Side-chain swaps in a nanobody modelled against an acyl carrier protein

The nanobody covered a surface of helices and neighbouring loops on an acyl carrier protein from unclassified Sorangiineae, where acidic side chains lay beside exposed hydrophobic ones. All structures and binding outcomes here were computational estimates, and none was measured.

Target sequence, possibly a single domain: MITRDDILRLFIAAEIHVTGSELDDHAPLAQQGLDSLDMANLLFQLEQSYQFSISPTEASRLRTLQDMIDCASARTAGRAANAR

Starting nanobody, numbered sequentially rather than by an antibody scheme: EVQLQASGGGLVQAGGSLRLSCAASGSFFGGLRMAWYRQSPGKERELVAKSTSRGNIYADSVKGRFTISNDAAKNTVDLQMNSLKPEDTAVYYCNAGYLVPSGGRLVPSSVWGQGTQVTVSS

Computed backbone of the complex, before any changes:
Amino acid sequence: MITRDDILRLFIAAEIHVTGSELDDHAPLAQQGLDSLDMANLLFQLEQSYQFSISPTEASRLRTLQDMIDCASARTAGRAANAR
Amino acid sequence: EVQLQASGGGLVQAGGSLRLSCAASGSFFGGLRMAWYRQSPGKERELVAKSTSRGNIYADSVKGRFTISNDAAKNTVDLQMNSLKPEDTAVYYCNAGYLVPSGGRLVPSSVWGQGTQVTVSS
Repeated sequence: MITRDDILRLFIAAEIHVTGSELDDHAPLAQQGLDSLDMANLLFQLEQSYQFSISPTEASRLRTLQDMIDCASARTAGRAANAR
Repeated sequence: EVQLQASGGGLVQAGGSLRLSCAASGSFFGGLRMAWYRQSPGKERELVAKSTSRGNIYADSVKGRFTISNDAAKNTVDLQMNSLKPEDTAVYYCNAGYLVPSGGRLVPSSVWGQGTQVTVSS
């Protein structure tokens, strides 16, 4: 299970200067201080950290912190099952 | 695809001032995110100042002494360095982040300028 804190650690790697305590998990990140470059860097870090690719369709649906958590959890749940 | 040209370094006495400038050229999608970093021998490269859509960010060690300014029309970023200390001696690098098209979406890319030496004598 990927946690909120796991995704917030990616903000550091993506050099996003927004504090997690200020974020509403269910509101669009673009309305909470992330610009388009921040979003692109976050998606890049998500792909690198969890070793999967995000399609253009998936990228358009990843708008909130909760979306990022759910995406990472779903993709790693399949990988964990294979690792058993 | 983006190139950076930095200038303005040199030798200065403690308490003095220098102004660094960095100009970007080439093609990119959207705007540039421009920043200054520095690296002293034996240490990791550290952020000095970054211009963001939410405002400017400074390292604690330079707050109140350094000012970053961004001119989006000219694609330049300057760093005004006042009240310089010997501890500010380093190679200074400008950095630009930008978006490029790849695989049907926009993805991040970045580029570093050539370093410029700043030496502050006591």

In the starting model, binder Arg33 in CDR1 formed salt bridges with target Asp35 and Asp38 and lay against Leu37. Binder Tyr37 in the framework and Lys50 in CDR2 bonded to target Glu15, while CDR3 extended across the helical surface. Each mutant was built on the best design so far, called the baseline, and compared with it. All swaps were in the binder.

(1) The swaps p.Arg54Lys, p.Gly97Ala, p.Tyr98Asp and p.Gly104Val gave much lower predicted affinity. Arg54 in CDR2 had rested on target Gly33, while in CDR3, positions 97 and 98 had grazed target Leu37 and position 104 target Pro56. The mutant could not be placed reliably, so its contacts were unknown and no single swap could be blamed.

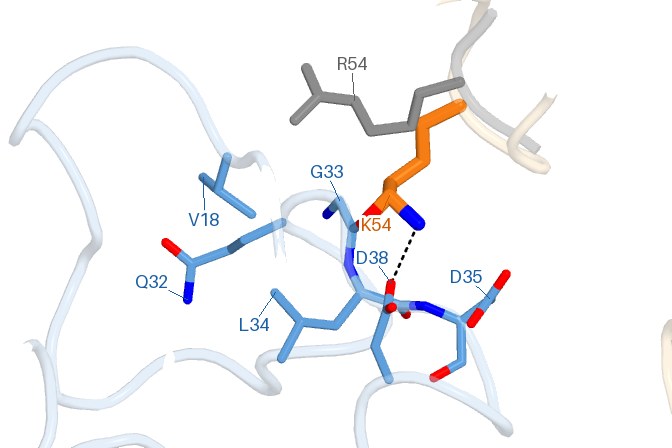
The p.Arg54Lys swap near target Gly33, Asp35 and Asp38, with the old side chain gray, the new one orange and target residues blue. Here and below, any dashes link polar atoms that lie close in one sampled model; only those that persist from model to model count as bonds in the text.

(2) With p.Gly31Asp and p.Leu106Glu, the modelled interaction was essentially unchanged, and the baseline was kept. Position 31 in CDR1 made no lasting contact as either residue. Glu106 in CDR3 only brushed target Ala40, as leucine had, which suggested room for a charge at this edge.

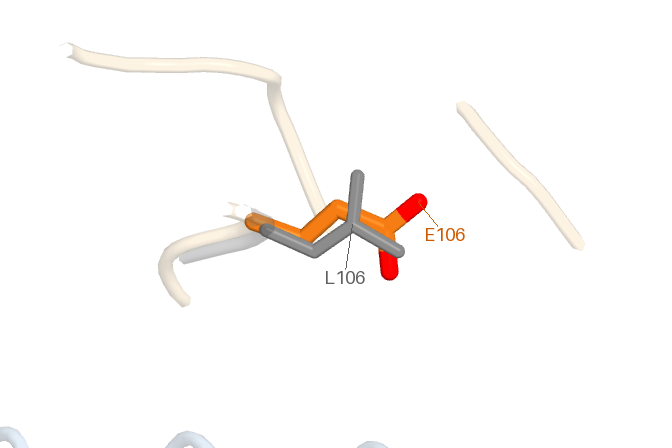
The p.Leu106Glu swap, with no target residue close enough to be drawn.

(3) A mutant carrying p.Arg33Ile, p.Ser53Tyr, p.Ile57Arg and p.Gly103Glu ranked far lower and had no dependable placement. Isoleucine could not reproduce the salt bridges from Arg33 to target Asp35 and Asp38, a plausible cost. However, Ser53 had also hydrogen-bonded to target Asp35, Ile57 had lain against target His17, and Gly103 had skimmed target Pro56.

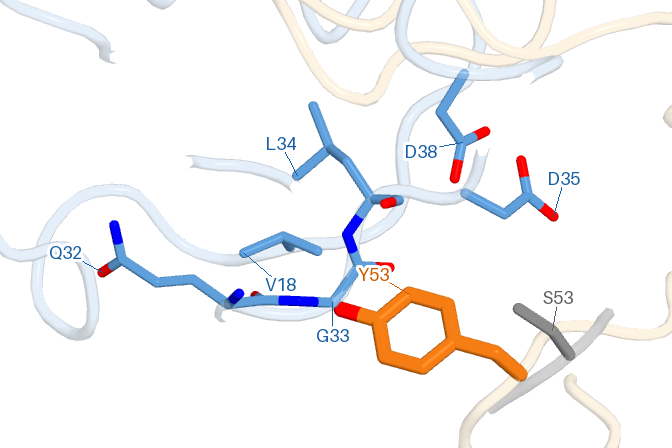
The p.Ser53Tyr swap laid onto the baseline pose, near target Gly33, Asp35 and Asp38.

(4) Combining p.Arg54Asn, p.Leu99Arg, p.Gly104Ala and p.Leu106Phe weakened the modelled interaction. Leu99 in CDR3 had packed against target Ser36 and Leu37, where a charged arginine may have been a poor substitute. Arg54 had lain on target Gly33, and the other two positions were peripheral. The mutant's pose was too uncertain to test this explanation.

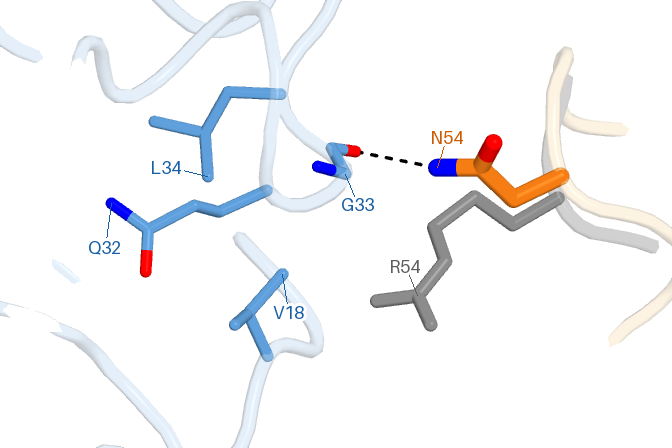
The p.Arg54Asn swap near target Val18, Gln32, Gly33 and Leu34.

(5) The pair p.Ser53Thr and p.Arg105Ile was greatly inferior by the score, with no trustworthy pose. Arg105 in CDR3 had formed a salt bridge with target Glu47 and a hydrogen bond to the backbone of target Ile54, neither possible for an isoleucine side chain. Threonine kept the hydroxyl that Ser53 had offered target Asp35, making position 105 the likelier cause.

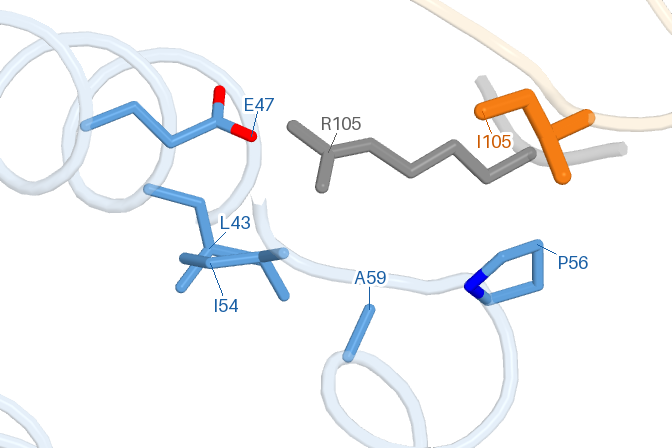
The p.Arg105Ile swap laid onto the baseline pose, near target Glu47, Ile54 and Pro56.

(6) Predicted affinity fell steeply with p.Arg54Lys, p.Gly103Glu, p.Gly104Ala and p.Arg105Glu. No convincing complex emerged. The charge reversal at 105 would have set an acid opposite target Glu47, and replacing both glycines near target Pro56 may have restricted the loop. The shorter lysine at 54, beside target Gly33, could also have contributed.

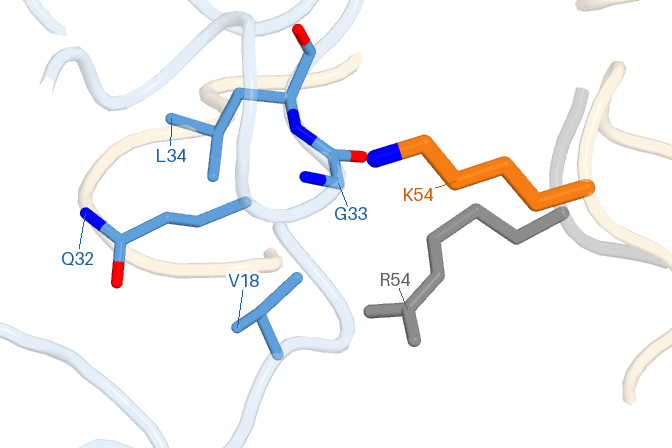
The p.Arg54Lys swap laid onto the baseline pose, near target Val18, Gln32, Gly33 and Leu34.

(7) The set p.Arg33Lys, p.Arg54Lys, p.Ile57Gly and p.Arg105Thr also ranked much lower, and its position on the target was unresolved. It altered both arginines that had paired with target acids, at 33 and 105, and removed the side chain resting on target His17. Keeping positive charges at 33 and 54 was not enough in this combination.

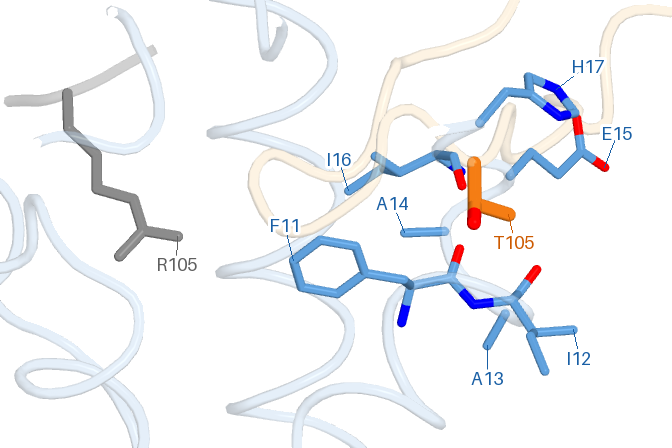
The p.Arg105Thr swap laid onto the baseline pose, with target residues Phe11 through His17 drawn.

(8) After p.Arg33Lys and p.Lys50Met, the modelled interaction became far weaker and the pose uncertain. Lys50 had formed a salt bridge with target Glu15 and hydrogen bonds to its backbone and to His17, which methionine could not replace. Lysine at 33 also lacked arginine's broad guanidinium group for spanning target Asp35 and Asp38. Either loss might have been responsible.

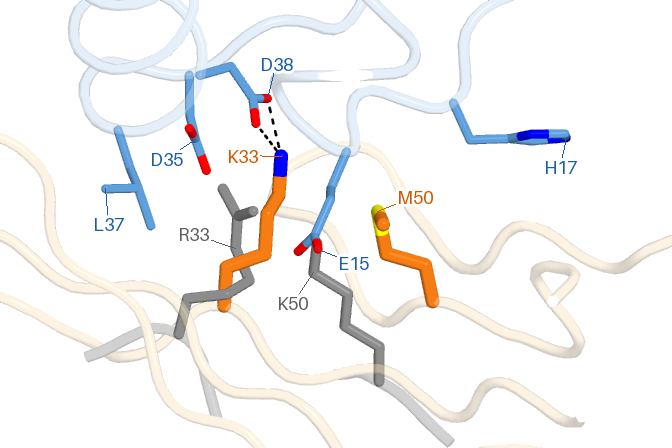
The p.Arg33Lys and p.Lys50Met swaps near target Glu15, His17, Asp35, Leu37 and Asp38.

(9) Together, p.Ser53Asn, p.Arg54Asp, p.Gly103Tyr and p.Arg105Met were markedly inferior by the score. Without a reliable model, explanations remained tentative. Methionine gave up the charge that had paired with target Glu47, and Asp54 brought an acid toward target Asp35 and Asp38. The effects of Asn53 and the bulky Tyr103 could not be separated from these.

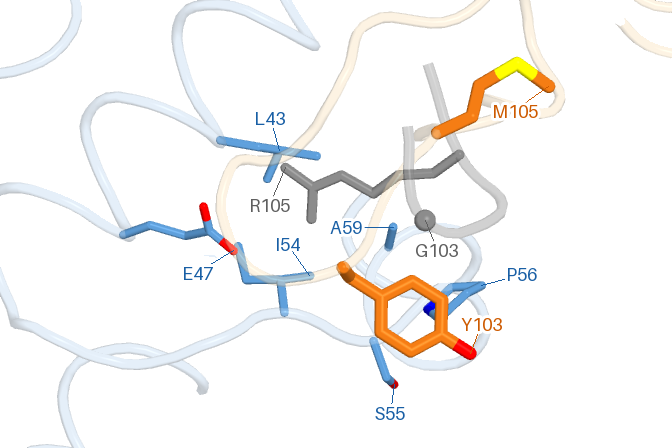
The p.Arg105Met and p.Gly103Tyr swaps near target Glu47, Ile54, Ser55 and Pro56.

(10) The CDR1 swaps p.Gly31Asp and p.Leu32Tyr raised predicted affinity, and this mutant became the baseline. Neither position had made steady contact before. Asp31 now hydrogen-bonded to the side chain and backbone of target Ser36 and lay against Asp35 despite their like charges. Tyr32 only grazed target Leu37, and binder Arg54 gained a hydrogen bond to the target Gly33 backbone. Because Asp31 had made no steady contact in mutant 2, Tyr32 may have helped position it.

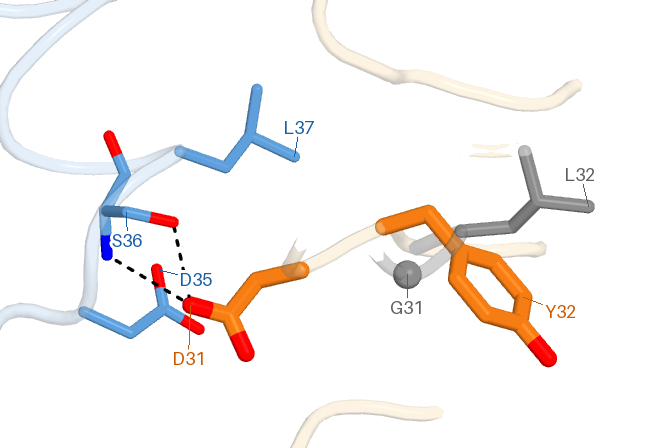
The p.Gly31Asp and p.Leu32Tyr swaps near target Asp35, Ser36 and Leu37.

(11) Introducing p.Ile57Leu, p.Leu99Tyr, p.Gly103Asn and p.Gly104Asp lowered the ranking sharply and left no credible pose. Tyrosine may have been too large for the space Leu99 had filled against target Ser36 and Leu37. The loss of two flexible glycines near target Pro56, or the altered branching at 57 beside target His17, offered other explanations.

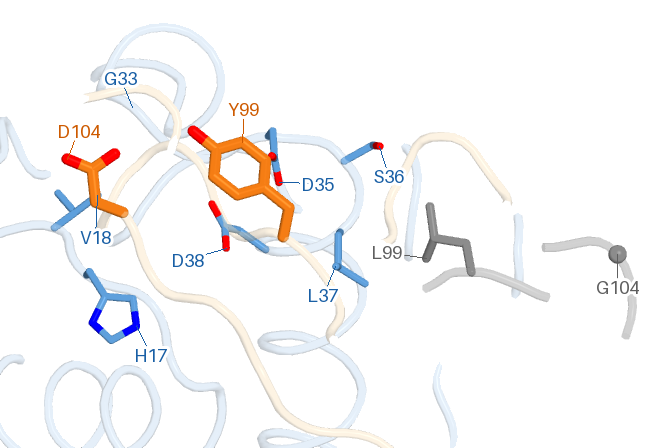
The p.Leu99Tyr and p.Gly104Asp swaps laid onto the baseline pose, with target His17, Asp35, Ser36 and Leu37 drawn.

(12) With p.Arg54Ser and p.Arg105Gly, predicted affinity was far lower. In this baseline, Arg54 had bonded to the target Gly33 backbone and formed a salt bridge with Asp38, while Arg105 had held target Glu47 and Ile54. The small replacements probably reached neither site, although the mutant could not be placed with confidence.

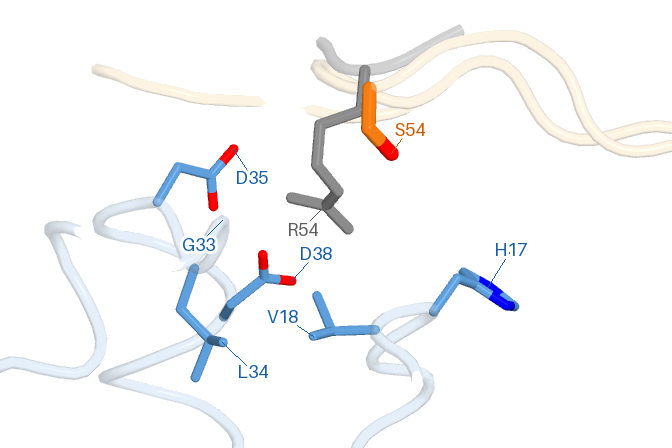
The p.Arg54Ser swap laid onto the baseline pose, near target His17, Gly33 and Asp38.

(13) The reversion p.Asp31Gly, paired with p.Arg54Gly, made the modelled interaction much weaker and its geometry uncertain. It removed the side chains that had bonded to target Ser36 and to target Gly33 and Asp38. Since the starting design had adopted a defined pose with Gly31, the loss at 54 seemed the more damaging.

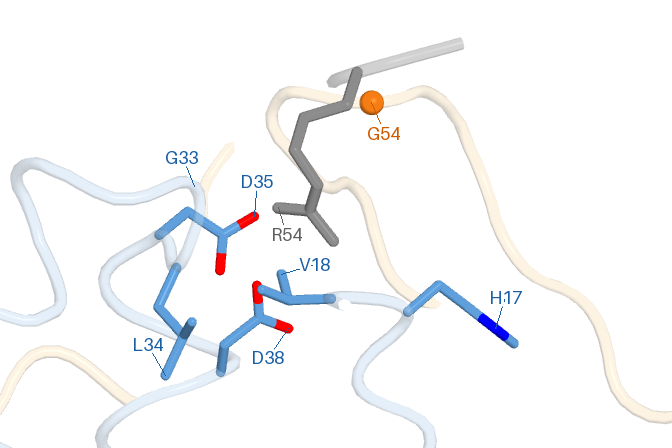
The p.Arg54Gly swap near target His17, Val18, Gly33 and Asp38.

(14) The mutant with p.Asp31Lys and p.Leu99Val ranked lower. Lys31 lost the hydrogen bonds to target Ser36 and scarcely reached Asp35, despite its complementary charge. The shorter Val99 kept contact with target Leu37 but not Ser36. Hydrogen bonds from binder Lys50, Ser53 and Arg54 to target His17, Asp35 and Gly33, respectively, also disappeared, suggesting a wider loosening.

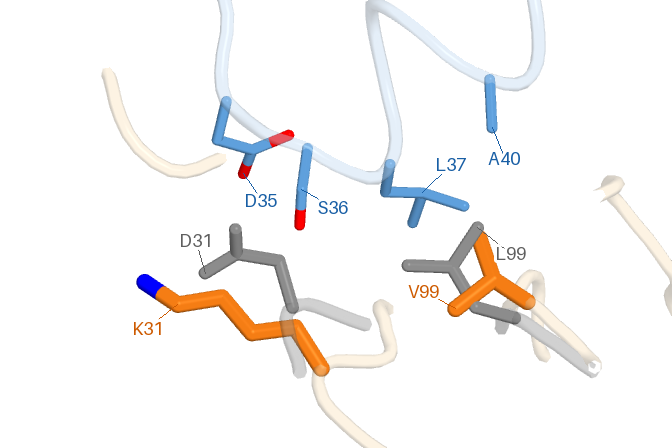
The p.Asp31Lys and p.Leu99Val swaps near target Asp35, Ser36, Leu37 and Ala40.

(15) The combination p.Phe29Tyr, p.Arg54Tyr, p.Gly97Gln and p.Val100Arg strengthened the modelled interaction, and all four were carried forward. Tyr54 traded arginine's salt bridge and Gly33 contacts for packing against target His17 and a hydrogen bond to Asp38. Gln97 reached target Glu15 with a hydrogen bond, whereas positions 29 and 100 still made no steady contact. The backbone of binder Asp31 gained a bond to target Ser36, and binder Lys50 lost its bond to target His17. Tyr54 and Gln97 were plausible contributors, but neither was tested alone.

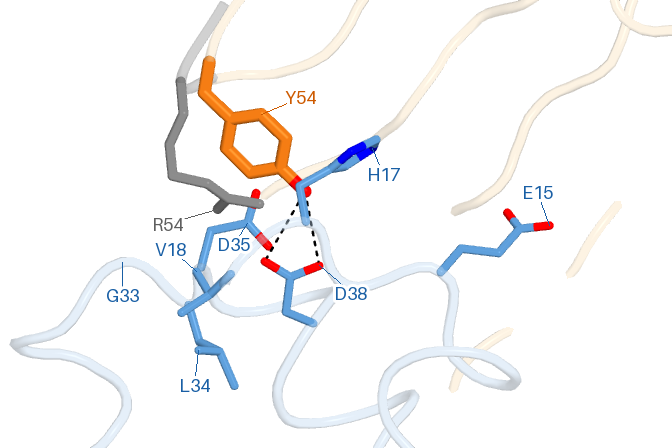
The p.Arg54Tyr swap near target His17, Val18, Gly33 and Asp38.

(16) Adding p.Ser53Asn and p.Leu106Glu left predicted affinity about level, and neither was retained. Asn53 hydrogen-bonded to target Asp35 as serine had, and Glu106 remained at the fringe by target Ala40. Binder Tyr54 gained packing against target Ile16 and Val18, without an evident net benefit.

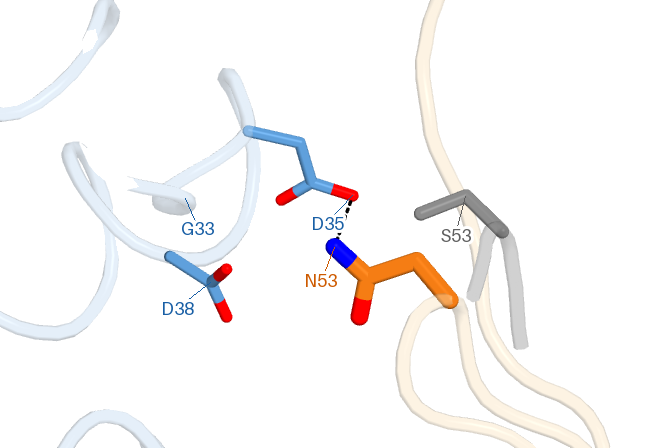
The p.Ser53Asn swap near target Gly33, Asp35 and Asp38.

(17) The CDR2 pair p.Ser53Asn and p.Asn56Ile was superior by the score and became the baseline. The amide of Asn53 now hydrogen-bonded to both target Asp35 and Asp38, and binder Tyr54 again spread onto target Ile16 and Val18. Position 56 made no steady contact before or after. The comparison with mutant 16 suggested that Ile56 helped indirectly, perhaps by shaping the loop, though Glu106 could have masked a gain there.

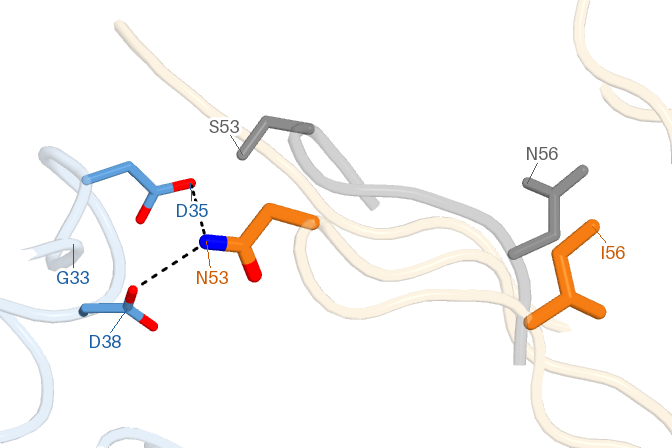
The p.Ser53Asn and p.Asn56Ile swaps, with target Gly33, Asp35 and Asp38 drawn.

(18) Predicted affinity dropped substantially with p.Tyr54Asn and p.Leu99Ser. Tyr54 had covered target Ile16, His17, Val18 and Asp38, whereas Asn54 only brushed His17. Ser99 still met target Leu37 but no longer Ser36. Binder Thr52 and Asn53 made new contacts with target His17, but Asn53 lost its bond to target Asp38. The rearrangement apparently could not compensate for shrinking two packing side chains.

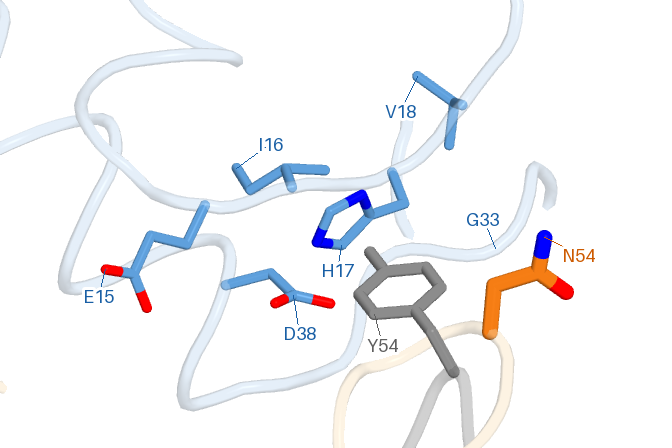
The p.Tyr54Asn swap near target Ile16, His17, Val18 and Asp38.

(19) The CDR3 swaps p.Leu106Glu and p.Val107Tyr ranked about equal to the baseline and were not adopted. Glu106 skimmed target Ser36 as well as Ala40, and Tyr107 just reached Ala40, where valine had made no steady contact. Binder Arg105 gained packing on target Ala59, while the backbone of binder Asp31 lost its bond to target Ser36.

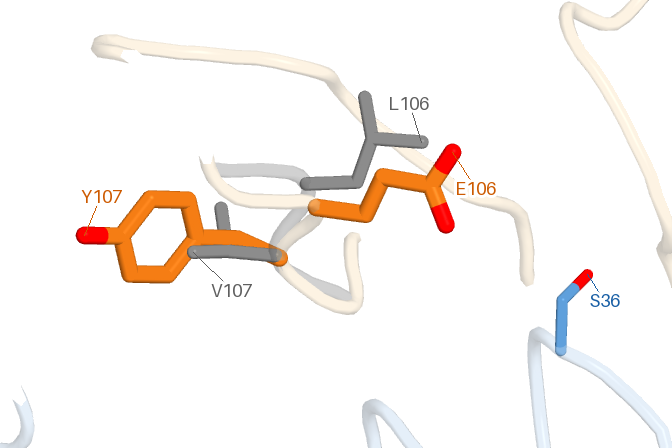
The p.Leu106Glu and p.Val107Tyr swaps, with target Ser36 drawn.

Mutant 17 was the best design overall, ranking far higher than the start with a confidently predicted interface. It carried p.Phe29Tyr, p.Gly31Asp, p.Leu32Tyr, p.Ser53Asn, p.Arg54Tyr, p.Asn56Ile, p.Gly97Gln and p.Val100Arg.

Final sequence: EVQLQASGGGLVQAGGSLRLSCAASGSFYGDYRMAWYRQSPGKERELVAKSTNYGIIYADSVKGRFTISNDAAKNTVDLQMNSLKPEDTAVYYCNAQYLRPSGGRLVPSSVWGQGTQVTVSS

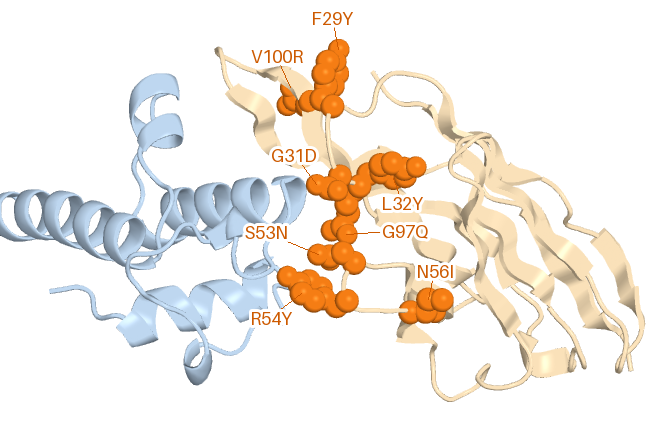
The whole final complex, with the target pale blue, the binder pale orange and side chains that differ from the start as orange spheres.

The predictions favored a binder that met the target's acids with positive charges: Arg33 for target Asp35 and Asp38, Lys50 for target Glu15, and Arg105 for target Glu47 and the Ile54 backbone. Every mutant altering one of these ranked far lower, although each also carried other swaps. Around them, the models favored hydrogen-bonding side chains, with Asn53 spanning the target's two aspartates and Asp31, accompanied by Tyr32, engaging target Ser36.

The preferred packing came from a large side chain at 54, best of all tyrosine across target Ile16 to Val18 with a bond to Asp38, and from leucine at 99 against target Ser36 and Leu37. Binder Pro108, never varied, covered target Ala40, Asn41 and Phe44, while positions 106 and 107 appeared tolerant. The predictions argued against removing the anchoring charges, shortening residue 54 or replacing Leu99, and, less clearly, against replacing the CDR3 glycines at 103 and 104.